Shaping an antibody Fv against a Buchnera metalloendopeptidase family protein

The target is a peptidoglycan DD-metalloendopeptidase family protein from Buchnera aphidicola, or possibly one domain of it. Its site combines largely hydrophobic strands with loops that mix aromatic, aliphatic and amide side chains.

Target sequence: MKFFYNYSIKNDGIEISGTQGQSIFASSKGKVVYIGDIFKIYGKLIIIKHDNNYLSIYGFNKNIFVKLNDQVYENQKISTMGYSNNNLAKLYFEIRFQGNPINLLNLFPNIRLKKY

Starting Fv, heavy chain (HC) and light chain (LC): VH: QVQLQQSDAELVKPGASVKISCKASGYTYPSIFFHWVKQKPEQGLEWIGYIVLNNGNPKYNEKFKGKATLTADKSSSTAYMQLNSLTSEDSAVYFCKMNAFGYWGQGTTLTVSS VL: DIVMTQSQKFMSTSLGNRVSVTCKASQNVEIFVAWFQQKPGQSPKTLIYSADLRFSGVPDRFTGSGSGTDFTLTINNVQSEDLAEYFCQQNLFSPQTFGGGTKLEIK

In silico complex, binder last:
């Protein structure tokens, strides 16, 4: 999984700033179990099921290149970055374990932040 | 094998406090949420809140703030729920649950009787 | 708070039948719905999470479906041990909320 510059903690995940159209990659191999935008808080949403009851959640997608039930590889391009509800180019990213949102900073304590 | 073992049933008088425990064993997860759920006869299930074992951070259903206090002991993999200022409305079975969709404890019956 | 409505409080069926337990959320909860089984005198057990994913050890005759606001637990080839109360739950919004339950009786 690649981490972008300029992230913030938001709700149960993180928001990663970037450029519209920037490529979004799957964090690990898995199966696409949801694609939708009915609930607008995260815009166009992709959810991927991984081994051991993990889900990864990708919000604010612009173009989506995967379909429900697709198998994806680690670092497979799945979408492009779109705009948040505040018209900022960003990715919403969350991991859930057995339904609980996981604090990503605890899983990745040495997250490298580079100037943009 | 993941197991959650809760403390024994309690019979207490109104106005008292009680502390219910939930000990987790057999897990290999890097992070554990202990969720607490109240079940009254004929009234279904209510989520009380959770506490994160690794950092001790609780989250409460607003309905239970002031009534319930959640704590955890990382070294013993044990969560605690203290219920204060007990009334007959607090009589219920209380469950702990590992994570939102995980394993459930056996339940602890609390009876508040005058 | 999100209200999870199970419109049928009681259902009766015969061995081998198919039954469907429904749950409706007061707002769109996407796929963040679980189903629990509680047998008389026992603690709940997780059957389904994320709308349609079976929890470890759950027989494949239990299936979940739905997204958004309408969710269904389907029990195929009902067995005598399926005598239980079934609850849905959402965990997208805090506080997490449960449906009122559906008691399945087997004739």
């Amino acid at each position: 999984m690649k981490f972008f510059y300029n992230y913030s903690i938001k709700n149960d995940g993180i928001e990663i700033s970037g450029t519209q159209g920037q490529s979004i990659f799957a964090s690990s191999k898995g199966k696409v179990v949801y694609i939708g935008d009915i609930f607008k808080i995260y815009g166009k949403l992709i959810i991927i099921k991984h081994d051991n009851n993990y889900l990864s959640i990708y919000g604010f997608n612009k173009n989506i290149f995967v379909k429900l039930n697709d198998q994806v590889y680690e670092n497979q391009k799945i979408s492009t970055m779109g705009y948040s509800n505040n018209n900022l180019a960003k990715l919403y990213f969350e991991i859930r374990f057995q339904g609980n949102p996981i604090n990503l900073l605890n899983l990745f304590p040495n997250i490298r932040l580079k100037k943009y | 094998q993941v197991q959650l073992q809760q403390s024994d049933a309690e019979l207490v008088k109104p106005g008292a406090s009680v502390k219910i425990s939930c000990k987790a064993s057999g897990y290999t997860y890097p992070s554990i949420f202990f969720h607490w759920v109240k079940q009254k006869p004929e009234q279904g299930l209510e989520w009380i809140g959770y506490i994160v074992l690794n950092n001790g951070n609780p989250k409460y259903n607003e309905k239970f703030k002031g009534k319930a206090t959640l704590t955890a002991d990382k070294s013993s993999s044990t969560a605690y729920m203290q219920l204060n200022s007990l009334t007959s409305e607090d009589s219920a079975v209380y469950f702990c649950k590992m994570n939102a969709f995980g394993y459930w404890g056996q339940g602890t019956t609390l009876t508040v009787s005058s | 708070d999100i209200v999870m409505t199970q419109s049928q409080k009681f259902m009766s069926t015969s061995l081998g039948n198919r039954v469907s337990v429904t749950c409706k959320a007061s707002q769109n909860v996407e796929i963040f719905v679980a189903w629990f089984q509680q047998k008389p005198g026992q603690s709940p057990k997780t059957l389904i999470y994320s709308a349609d994913l079976r929890f470890s050890g759950v027989p494949d005759r239990f299936t979940g479906s739905g997204s958004g606001t309408d969710f269904t637990l389907t029990i195929n080839n009902v067995q005598s041990e399926d005598l239980a109360e079934y609850f849905c739950q959402q965990n997208l919004f805090s506080p997490q909320t449960f449906g009122g339950g559906t008691k399945l009786e087997i004739k």

All structures and outcomes here come from computed models and comparisons between them, not from measurement. Numbering is sequential along each chain. Binder residues are marked HC or LC, and unmarked residues belong to the target. Each variant is built on the template, the best design so far.

We begin with HC phenylalanine 33 to serine and LC phenylalanine 55 to tyrosine. Their predicted effect on binding is negative. In the template, HC Phe33 of CDR-H1 rests against Asn100, while LC Phe55 has no stable partner. The variant cannot be placed reliably, so blaming the lost ring is only an inference. The starting design remains the template.

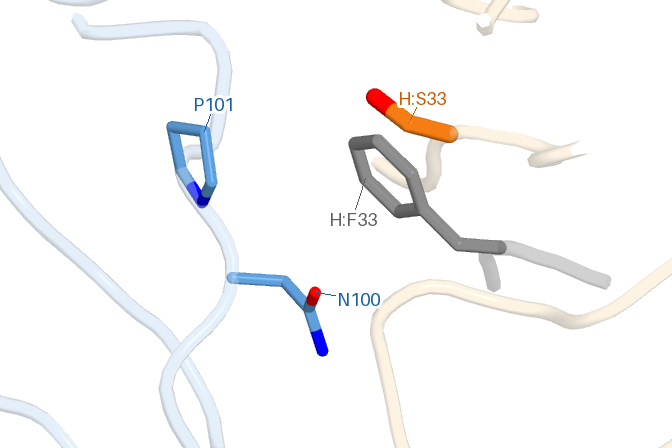
HC phenylalanine 33 to serine is shown beside Asn100 and Pro101, with the old side chain gray, the new one orange and target residues blue. Only one of the repeated predictions is pictured each time, with dashes for its possible hydrogen bonds; the text counts only contacts that most of the models share.

With HC serine 31 to phenylalanine, LC asparagine 91 to serine, LC leucine 92 to isoleucine and LC phenylalanine 93 to isoleucine, the modelled complex seems more tightly bound. HC Ser31 only grazes Phe97, whereas the new ring lies against Phe97, Ile102 and Leu107. In CDR-L3, LC Ser91 keeps the backbone hydrogen bond to Arg96 but lacks the asparagine's side-chain bonds. Covering the hydrophobic patch plausibly helps, although no substitution is isolated. All four carry forward.

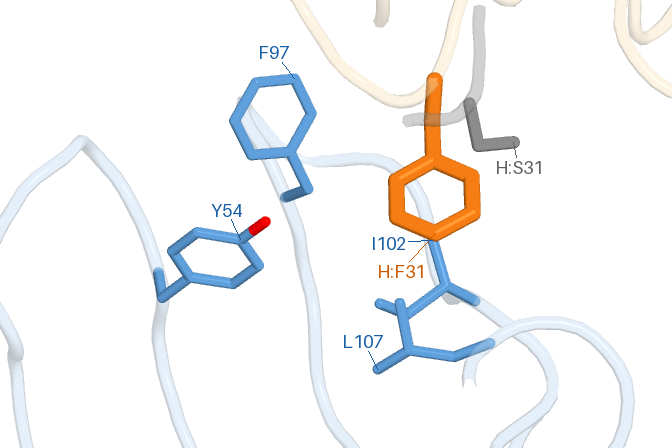
HC serine 31 to phenylalanine is shown with Tyr54, Phe97, Ile102 and Leu107.

Under LC glutamate 30 to isoleucine, the predicted affinity moves upward. The CDR-L1 glutamate lies against Tyr34, Phe39 and Leu45, greasy surroundings for a charge. Isoleucine retains Tyr34, while LC Asn28 gains Ile38 and LC Ile92 gains Phe39. This lone substitution earns the credit, probably because a hydrocarbon sheds water more cheaply than a carboxylate. It enters the template.

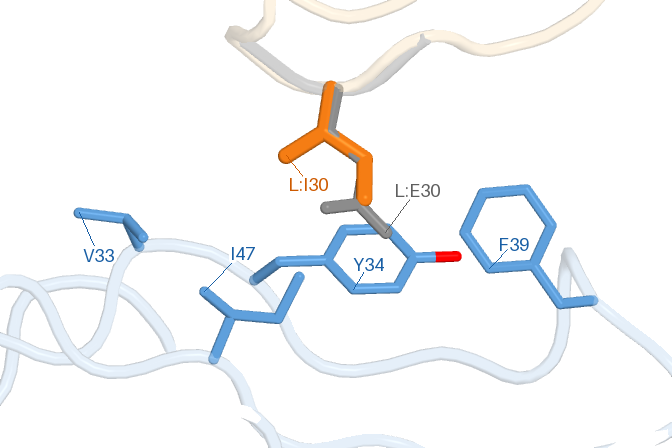
LC glutamate 30 to isoleucine is shown with Val33, Tyr34, Phe39 and Ile47, the old binder overlaid on the new pose.

Once HC phenylalanine 33 to leucine, HC alanine 100 to leucine and HC phenylalanine 101 to tyrosine are introduced, the computed interaction weakens. HC Leu33 loses the ring's contact with Asn100. In CDR-H3, HC Leu100 gives up the backbone pairing with Gln98, while HC Tyr101 packs as before. The binder shifts, perhaps to accommodate the bulk replacing alanine. We keep the template.

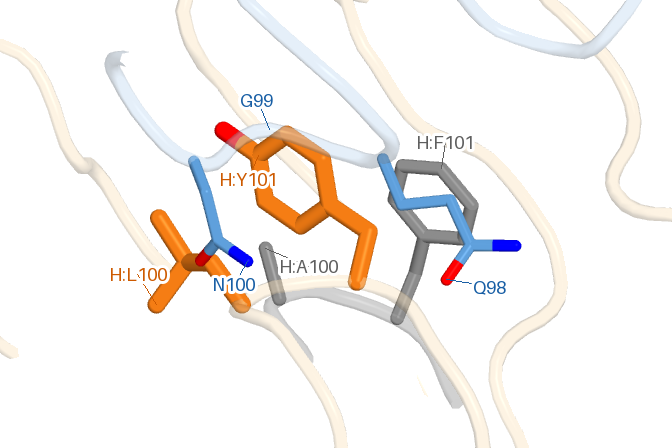
HC alanine 100 to leucine and HC phenylalanine 101 to tyrosine are shown with Gln98, Gly99 and Asn100.

The predicted effect of HC phenylalanine 31 to tyrosine, LC isoleucine 30 to arginine and LC tyrosine 49 to leucine on binding is strongly negative. The first two add polarity where the template meets Phe97 and Tyr34 respectively, and the third alters a framework residue that brushes Asn52. Returning a charge to LC position 30 may be costly, but there is no dependable pose to check. The variant is dropped.

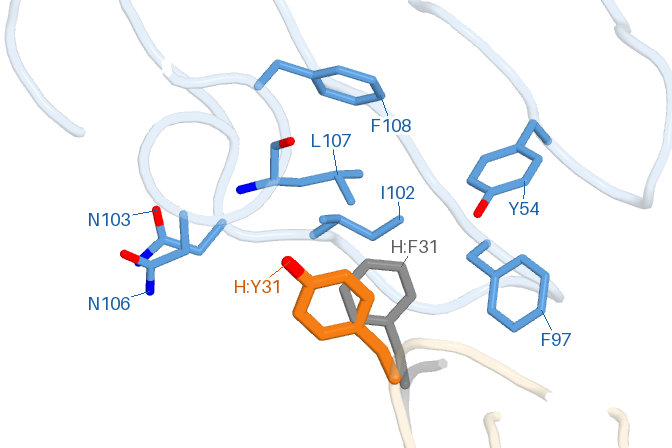
HC phenylalanine 31 to tyrosine is shown among target residues including Phe97, Ile102, Leu107 and Phe108.

With HC threonine 28 to asparagine and HC valine 52 to aspartate, the complex is predicted to be more tightly bound. Neither position, in CDR-H1 and CDR-H2 respectively, touches the target consistently before or after, and some packing elsewhere is lost. The contacts do not explain the gain. This variant becomes the template.

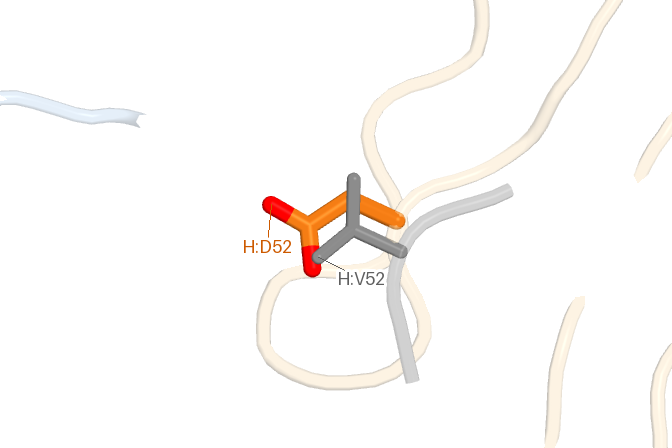
HC valine 52 to aspartate is shown, with no target residue near enough to draw.

Under HC tyrosine 29 to lysine, HC proline 30 to alanine and HC glycine 102 to histidine, the computed affinity rises. Both CDR-H1 positions let go of Phe97, but HC His102 in CDR-H3, where glycine had no partner, lies against Gln98 and hydrogen bonds to its backbone. The binder resettles: HC Phe33 moves from Asn100 to Pro101 and Asn103, and HC Tyr50 bonds to Asp12. The benefit may lie in this whole rearrangement, and all three substitutions are kept.

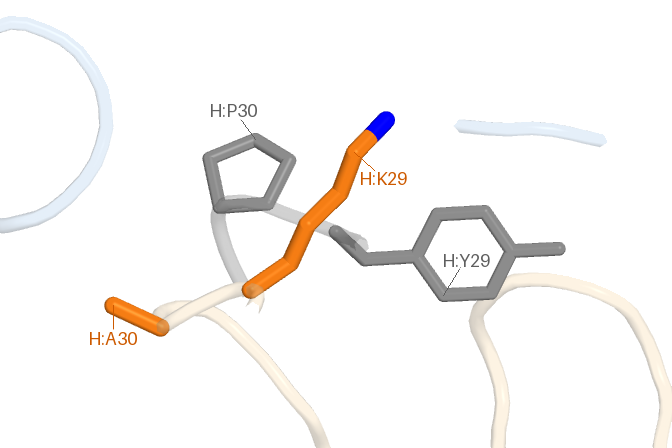
HC proline 30 to alanine and HC tyrosine 29 to lysine are shown with the old binder overlaid on the new pose and no target residue in range.

Once HC phenylalanine 33 to tyrosine, LC leucine 53 to phenylalanine and LC serine 91 to threonine are introduced, the modelled interaction weakens. HC Tyr33 preserves the packing and adds a bond to the Asn103 backbone, and LC position 53 trades Asn52 for Lys49. LC Thr91, however, loses the side-chain bonds that serine makes to Arg96 and Gly99 in this template, possibly because branching misaligns its hydroxyl. The template stands.

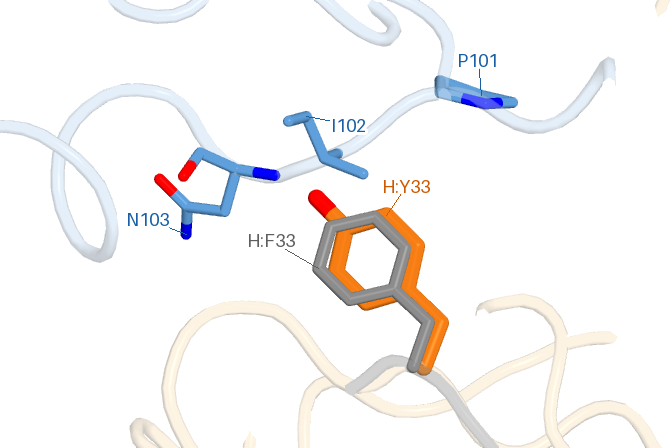
HC phenylalanine 33 to tyrosine is shown with Pro101, Ile102 and Asn103.

The expected effect of HC phenylalanine 31 to valine, HC histidine 35 to asparagine and HC tyrosine 50 to methionine on binding is roughly neutral. Valine holds Ile102 but misses Phe97, methionine loses the bond to Asp12, and HC position 35 stays unengaged. A new bond from HC His102 to Asn100 may compensate. Nothing carries forward.

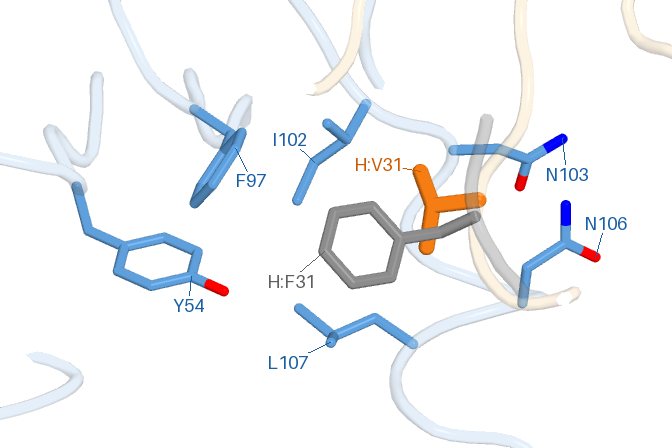
HC phenylalanine 31 to valine is shown among target residues including Phe97, Ile102 and Leu107.

With HC phenylalanine 33 to serine, HC alanine 100 to tryptophan and LC isoleucine 30 to valine, the modelled complex seems more loosely bound. Serine abandons Pro101, Ile102 and Asn103, and valine falls short of Ile38 and Ile47, which LC Ile30 now reaches. Tryptophan adds contact with Ile102, apparently too little to repay the shortened side chains. The template is unchanged.

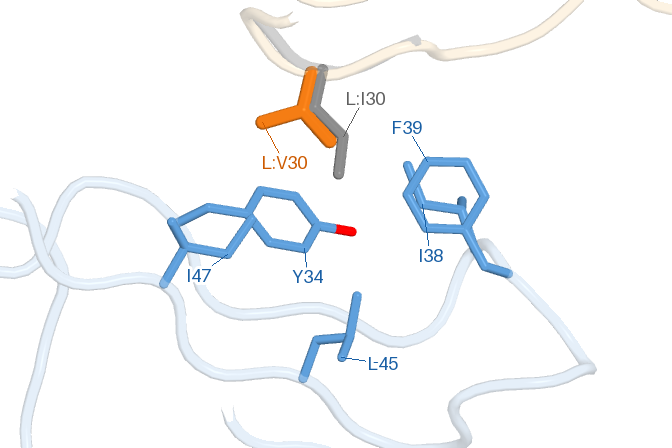
LC isoleucine 30 to valine is shown with Tyr34, Ile38, Phe39, Leu45 and Ile47.

Under HC phenylalanine 33 to tyrosine, HC asparagine 54 to threonine, HC lysine 97 to serine and LC isoleucine 92 to valine, the predicted affinity moves sharply downward. The pose changes, and HC Tyr33 retains only Asn103. LC Val92 keeps Phe39 but loses both packing and a backbone bond with Tyr42, and HC position 97 no longer brushes Asn100. HC Thr54 settles against Asn106, but the losses across both chains probably dominate. We discard the variant.

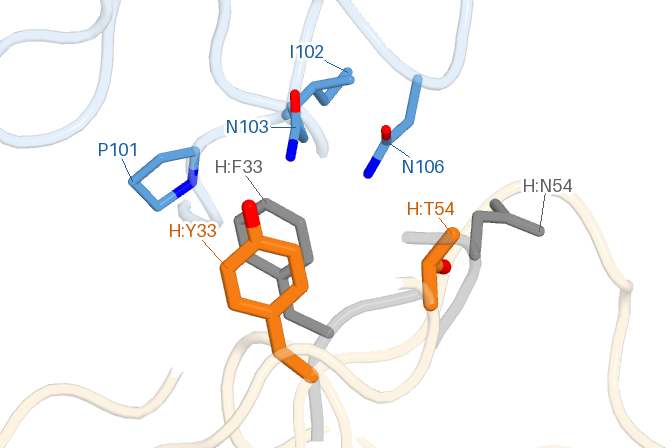
HC phenylalanine 33 to tyrosine and HC asparagine 54 to threonine are shown with Pro101, Ile102, Asn103 and Asn106.

Once HC phenylalanine 33 to isoleucine, HC lysine 97 to aspartate, LC isoleucine 31 to valine and LC leucine 53 to phenylalanine are introduced, the predicted interaction weakens greatly. HC Ile33 merely skims the loop that the ring covered, HC Asp97 and LC Val31 lose already faint contacts, and LC Phe53 again finds Lys49. CDR-H3 also loses bonds to Gln98 and Pro101, so the charge reversal at its base may disturb it. The template stays.

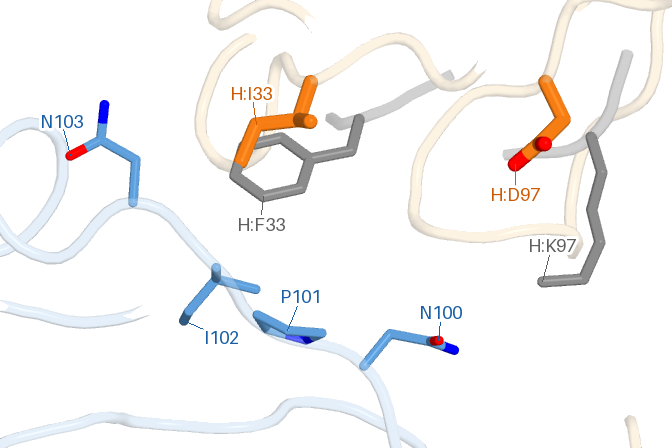
HC phenylalanine 33 to isoleucine and HC lysine 97 to aspartate are shown with Asn100 through Asn103.

The computed effect of HC aspartate 52 to serine, HC histidine 102 to phenylalanine and LC isoleucine 92 to phenylalanine on binding is negative. Each position loses hydrogen bonding: to Asn103, which HC Asp52 now reaches, to Gln98, and to Tyr42, respectively. Both new rings still pack, suggesting that packing alone cannot replace these polar links. The binder shifts, returning HC Phe33 to Asn100. None of the three is kept.

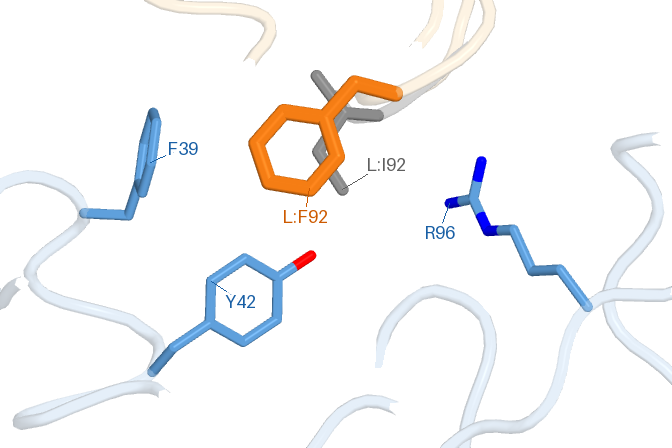
LC isoleucine 92 to phenylalanine is shown with Phe39, Tyr42 and Arg96.

With LC serine 94 to tyrosine, the modelled complex seems about as tightly bound. This idle CDR-L3 position now touches and hydrogen bonds to Asp12. However, HC Lys59 loses its salt bridge to that same aspartate, and HC Phe33 leaves Pro101. The gains and losses appear to cancel, and the template keeps its serine.

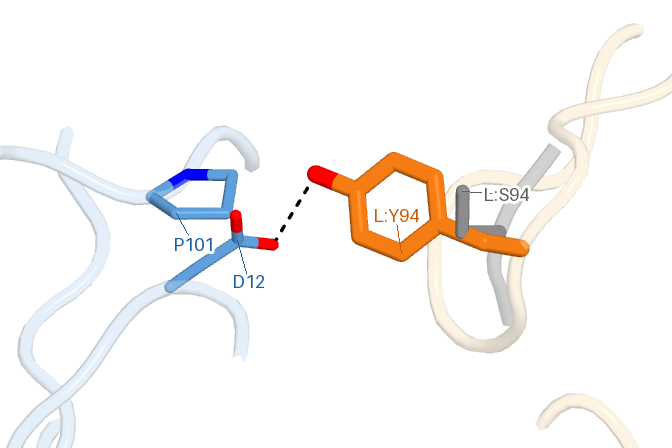
LC serine 94 to tyrosine is shown with Asp12 and Pro101.

Under LC asparagine 28 to phenylalanine, LC valine 29 to tyrosine and LC isoleucine 93 to tyrosine, the expected affinity falls steeply. LC Phe28 loses Ile38, although LC Tyr29 reaches Tyr34 and LC Tyr93 spans Ile38 and Phe39. The added bulk seems to displace the whole Fv, since HC Phe33 leaves Pro101 and Asn103 and HC Tyr50 releases Asp12. We retain the template.

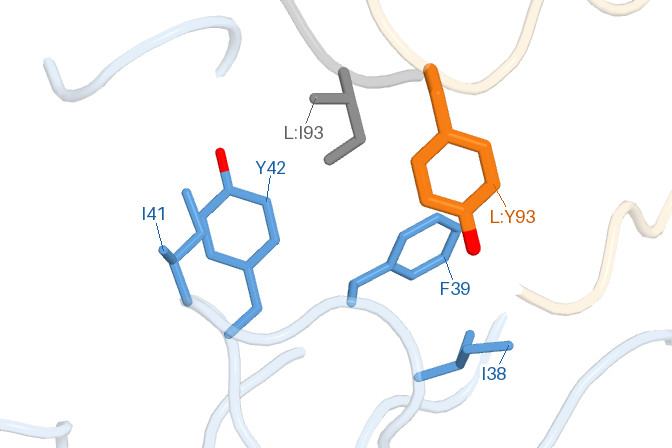
LC isoleucine 93 to tyrosine is shown with Ile38, Phe39, Ile41 and Tyr42.

Once HC asparagine 99 to proline, HC phenylalanine 101 to valine and LC isoleucine 31 to phenylalanine are introduced, the predicted interaction strengthens. LC Ile31 hardly reaches Leu55, whereas the longer ring covers both Val33 and Leu55. HC Pro99 exchanges a side-chain bond to Pro101 for a backbone bond to Asn100. HC Val101 largely withdraws, and HC Ala100 takes over the backbone bond to Gln98. Better coverage of the strands and a stiffer CDR-H3 may both contribute. All three join the template.

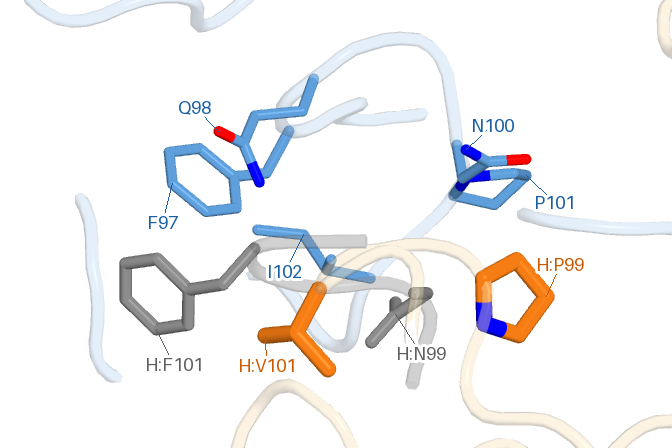
HC asparagine 99 to proline and HC phenylalanine 101 to valine are shown with Phe97, Gln98, Asn100, Pro101 and Ile102.

The predicted effect of HC phenylalanine 31 to tyrosine, HC valine 101 to isoleucine and LC tyrosine 49 to tryptophan on binding is about neutral. HC Tyr31 adds Phe97 to its contact with Ile102, and HC Ile101 stays peripheral. LC Trp49 swaps a hydrogen bond to Asn53 for broader packing, while LC Phe32 loses Ile57. The exchange looks even, and the template holds.

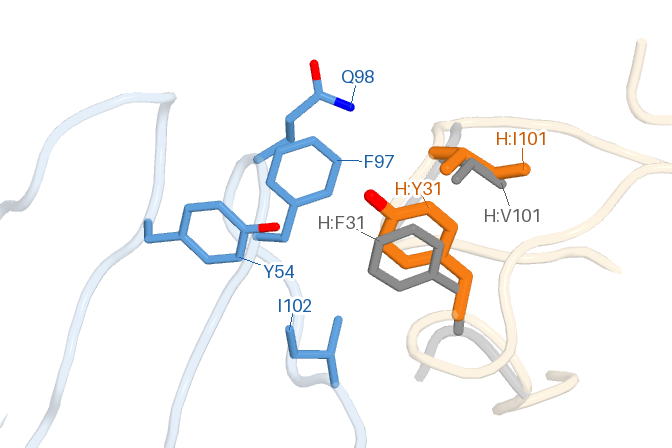
HC phenylalanine 31 to tyrosine and HC valine 101 to isoleucine are shown with Tyr54, Phe97, Gln98 and Ile102.

The best design overall is therefore the template that gained HC Pro99, HC Val101 and LC Phe31. It is predicted to bind far better than the starting Fv, and its interface is modelled with confidence.

Final sequence: VH: QVQLQQSDAELVKPGASVKISCKASGYNKAFIFFHWVKQKPEQGLEWIGYIDLNNGNPKYNEKFKGKATLTADKSSSTAYMQLNSLTSEDSAVYFCKMPAVHYWGQGTTLTVSS VL: DIVMTQSQKFMSTSLGNRVSVTCKASQNVIFFVAWFQQKPGQSPKTLIYSADLRFSGVPDRFTGSGSGTDFTLTINNVQSEDLAEYFCQQSIISPQTFGGGTKLEIK

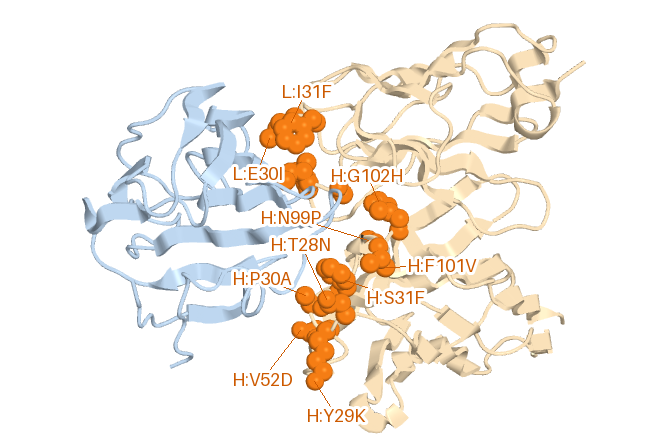
The whole final complex is shown with the target pale blue, the binder pale orange and side chains that differ from the start as orange spheres.

What does this target want? The predictions favor fitted hydrophobic side chains over its strands and the Phe39 loop: LC Ile30 against Tyr34, Ile38 and Phe39, rings at LC positions 31 and 32 around Leu55, and isoleucines at LC positions 92 and 93 beside Phe39. Of these, only LC Ile30 is shown to help on its own. Around Ile102 they favor HC Phe33 and a residue with nonpolar bulk at HC position 31, where phenylalanine is retained but valine and tyrosine also appear in neutral variants.

The polar parts of the site call for hydrogen bonds: a small LC Ser91 at Arg96, the CDR-H3 backbone and HC His102 along Gln98 to Asn100, HC Tyr50 at Asp12 and LC Tyr49 at Asn53, though the two tyrosines seem more negotiable. The predictions argue against a charge at LC position 30, against crowding LC positions 28, 29 and 93 with rings together, and against replacing HC Phe33, HC Lys97 or LC Ile92. Every variant replacing one of those three fares worse, although always in company with other substitutions.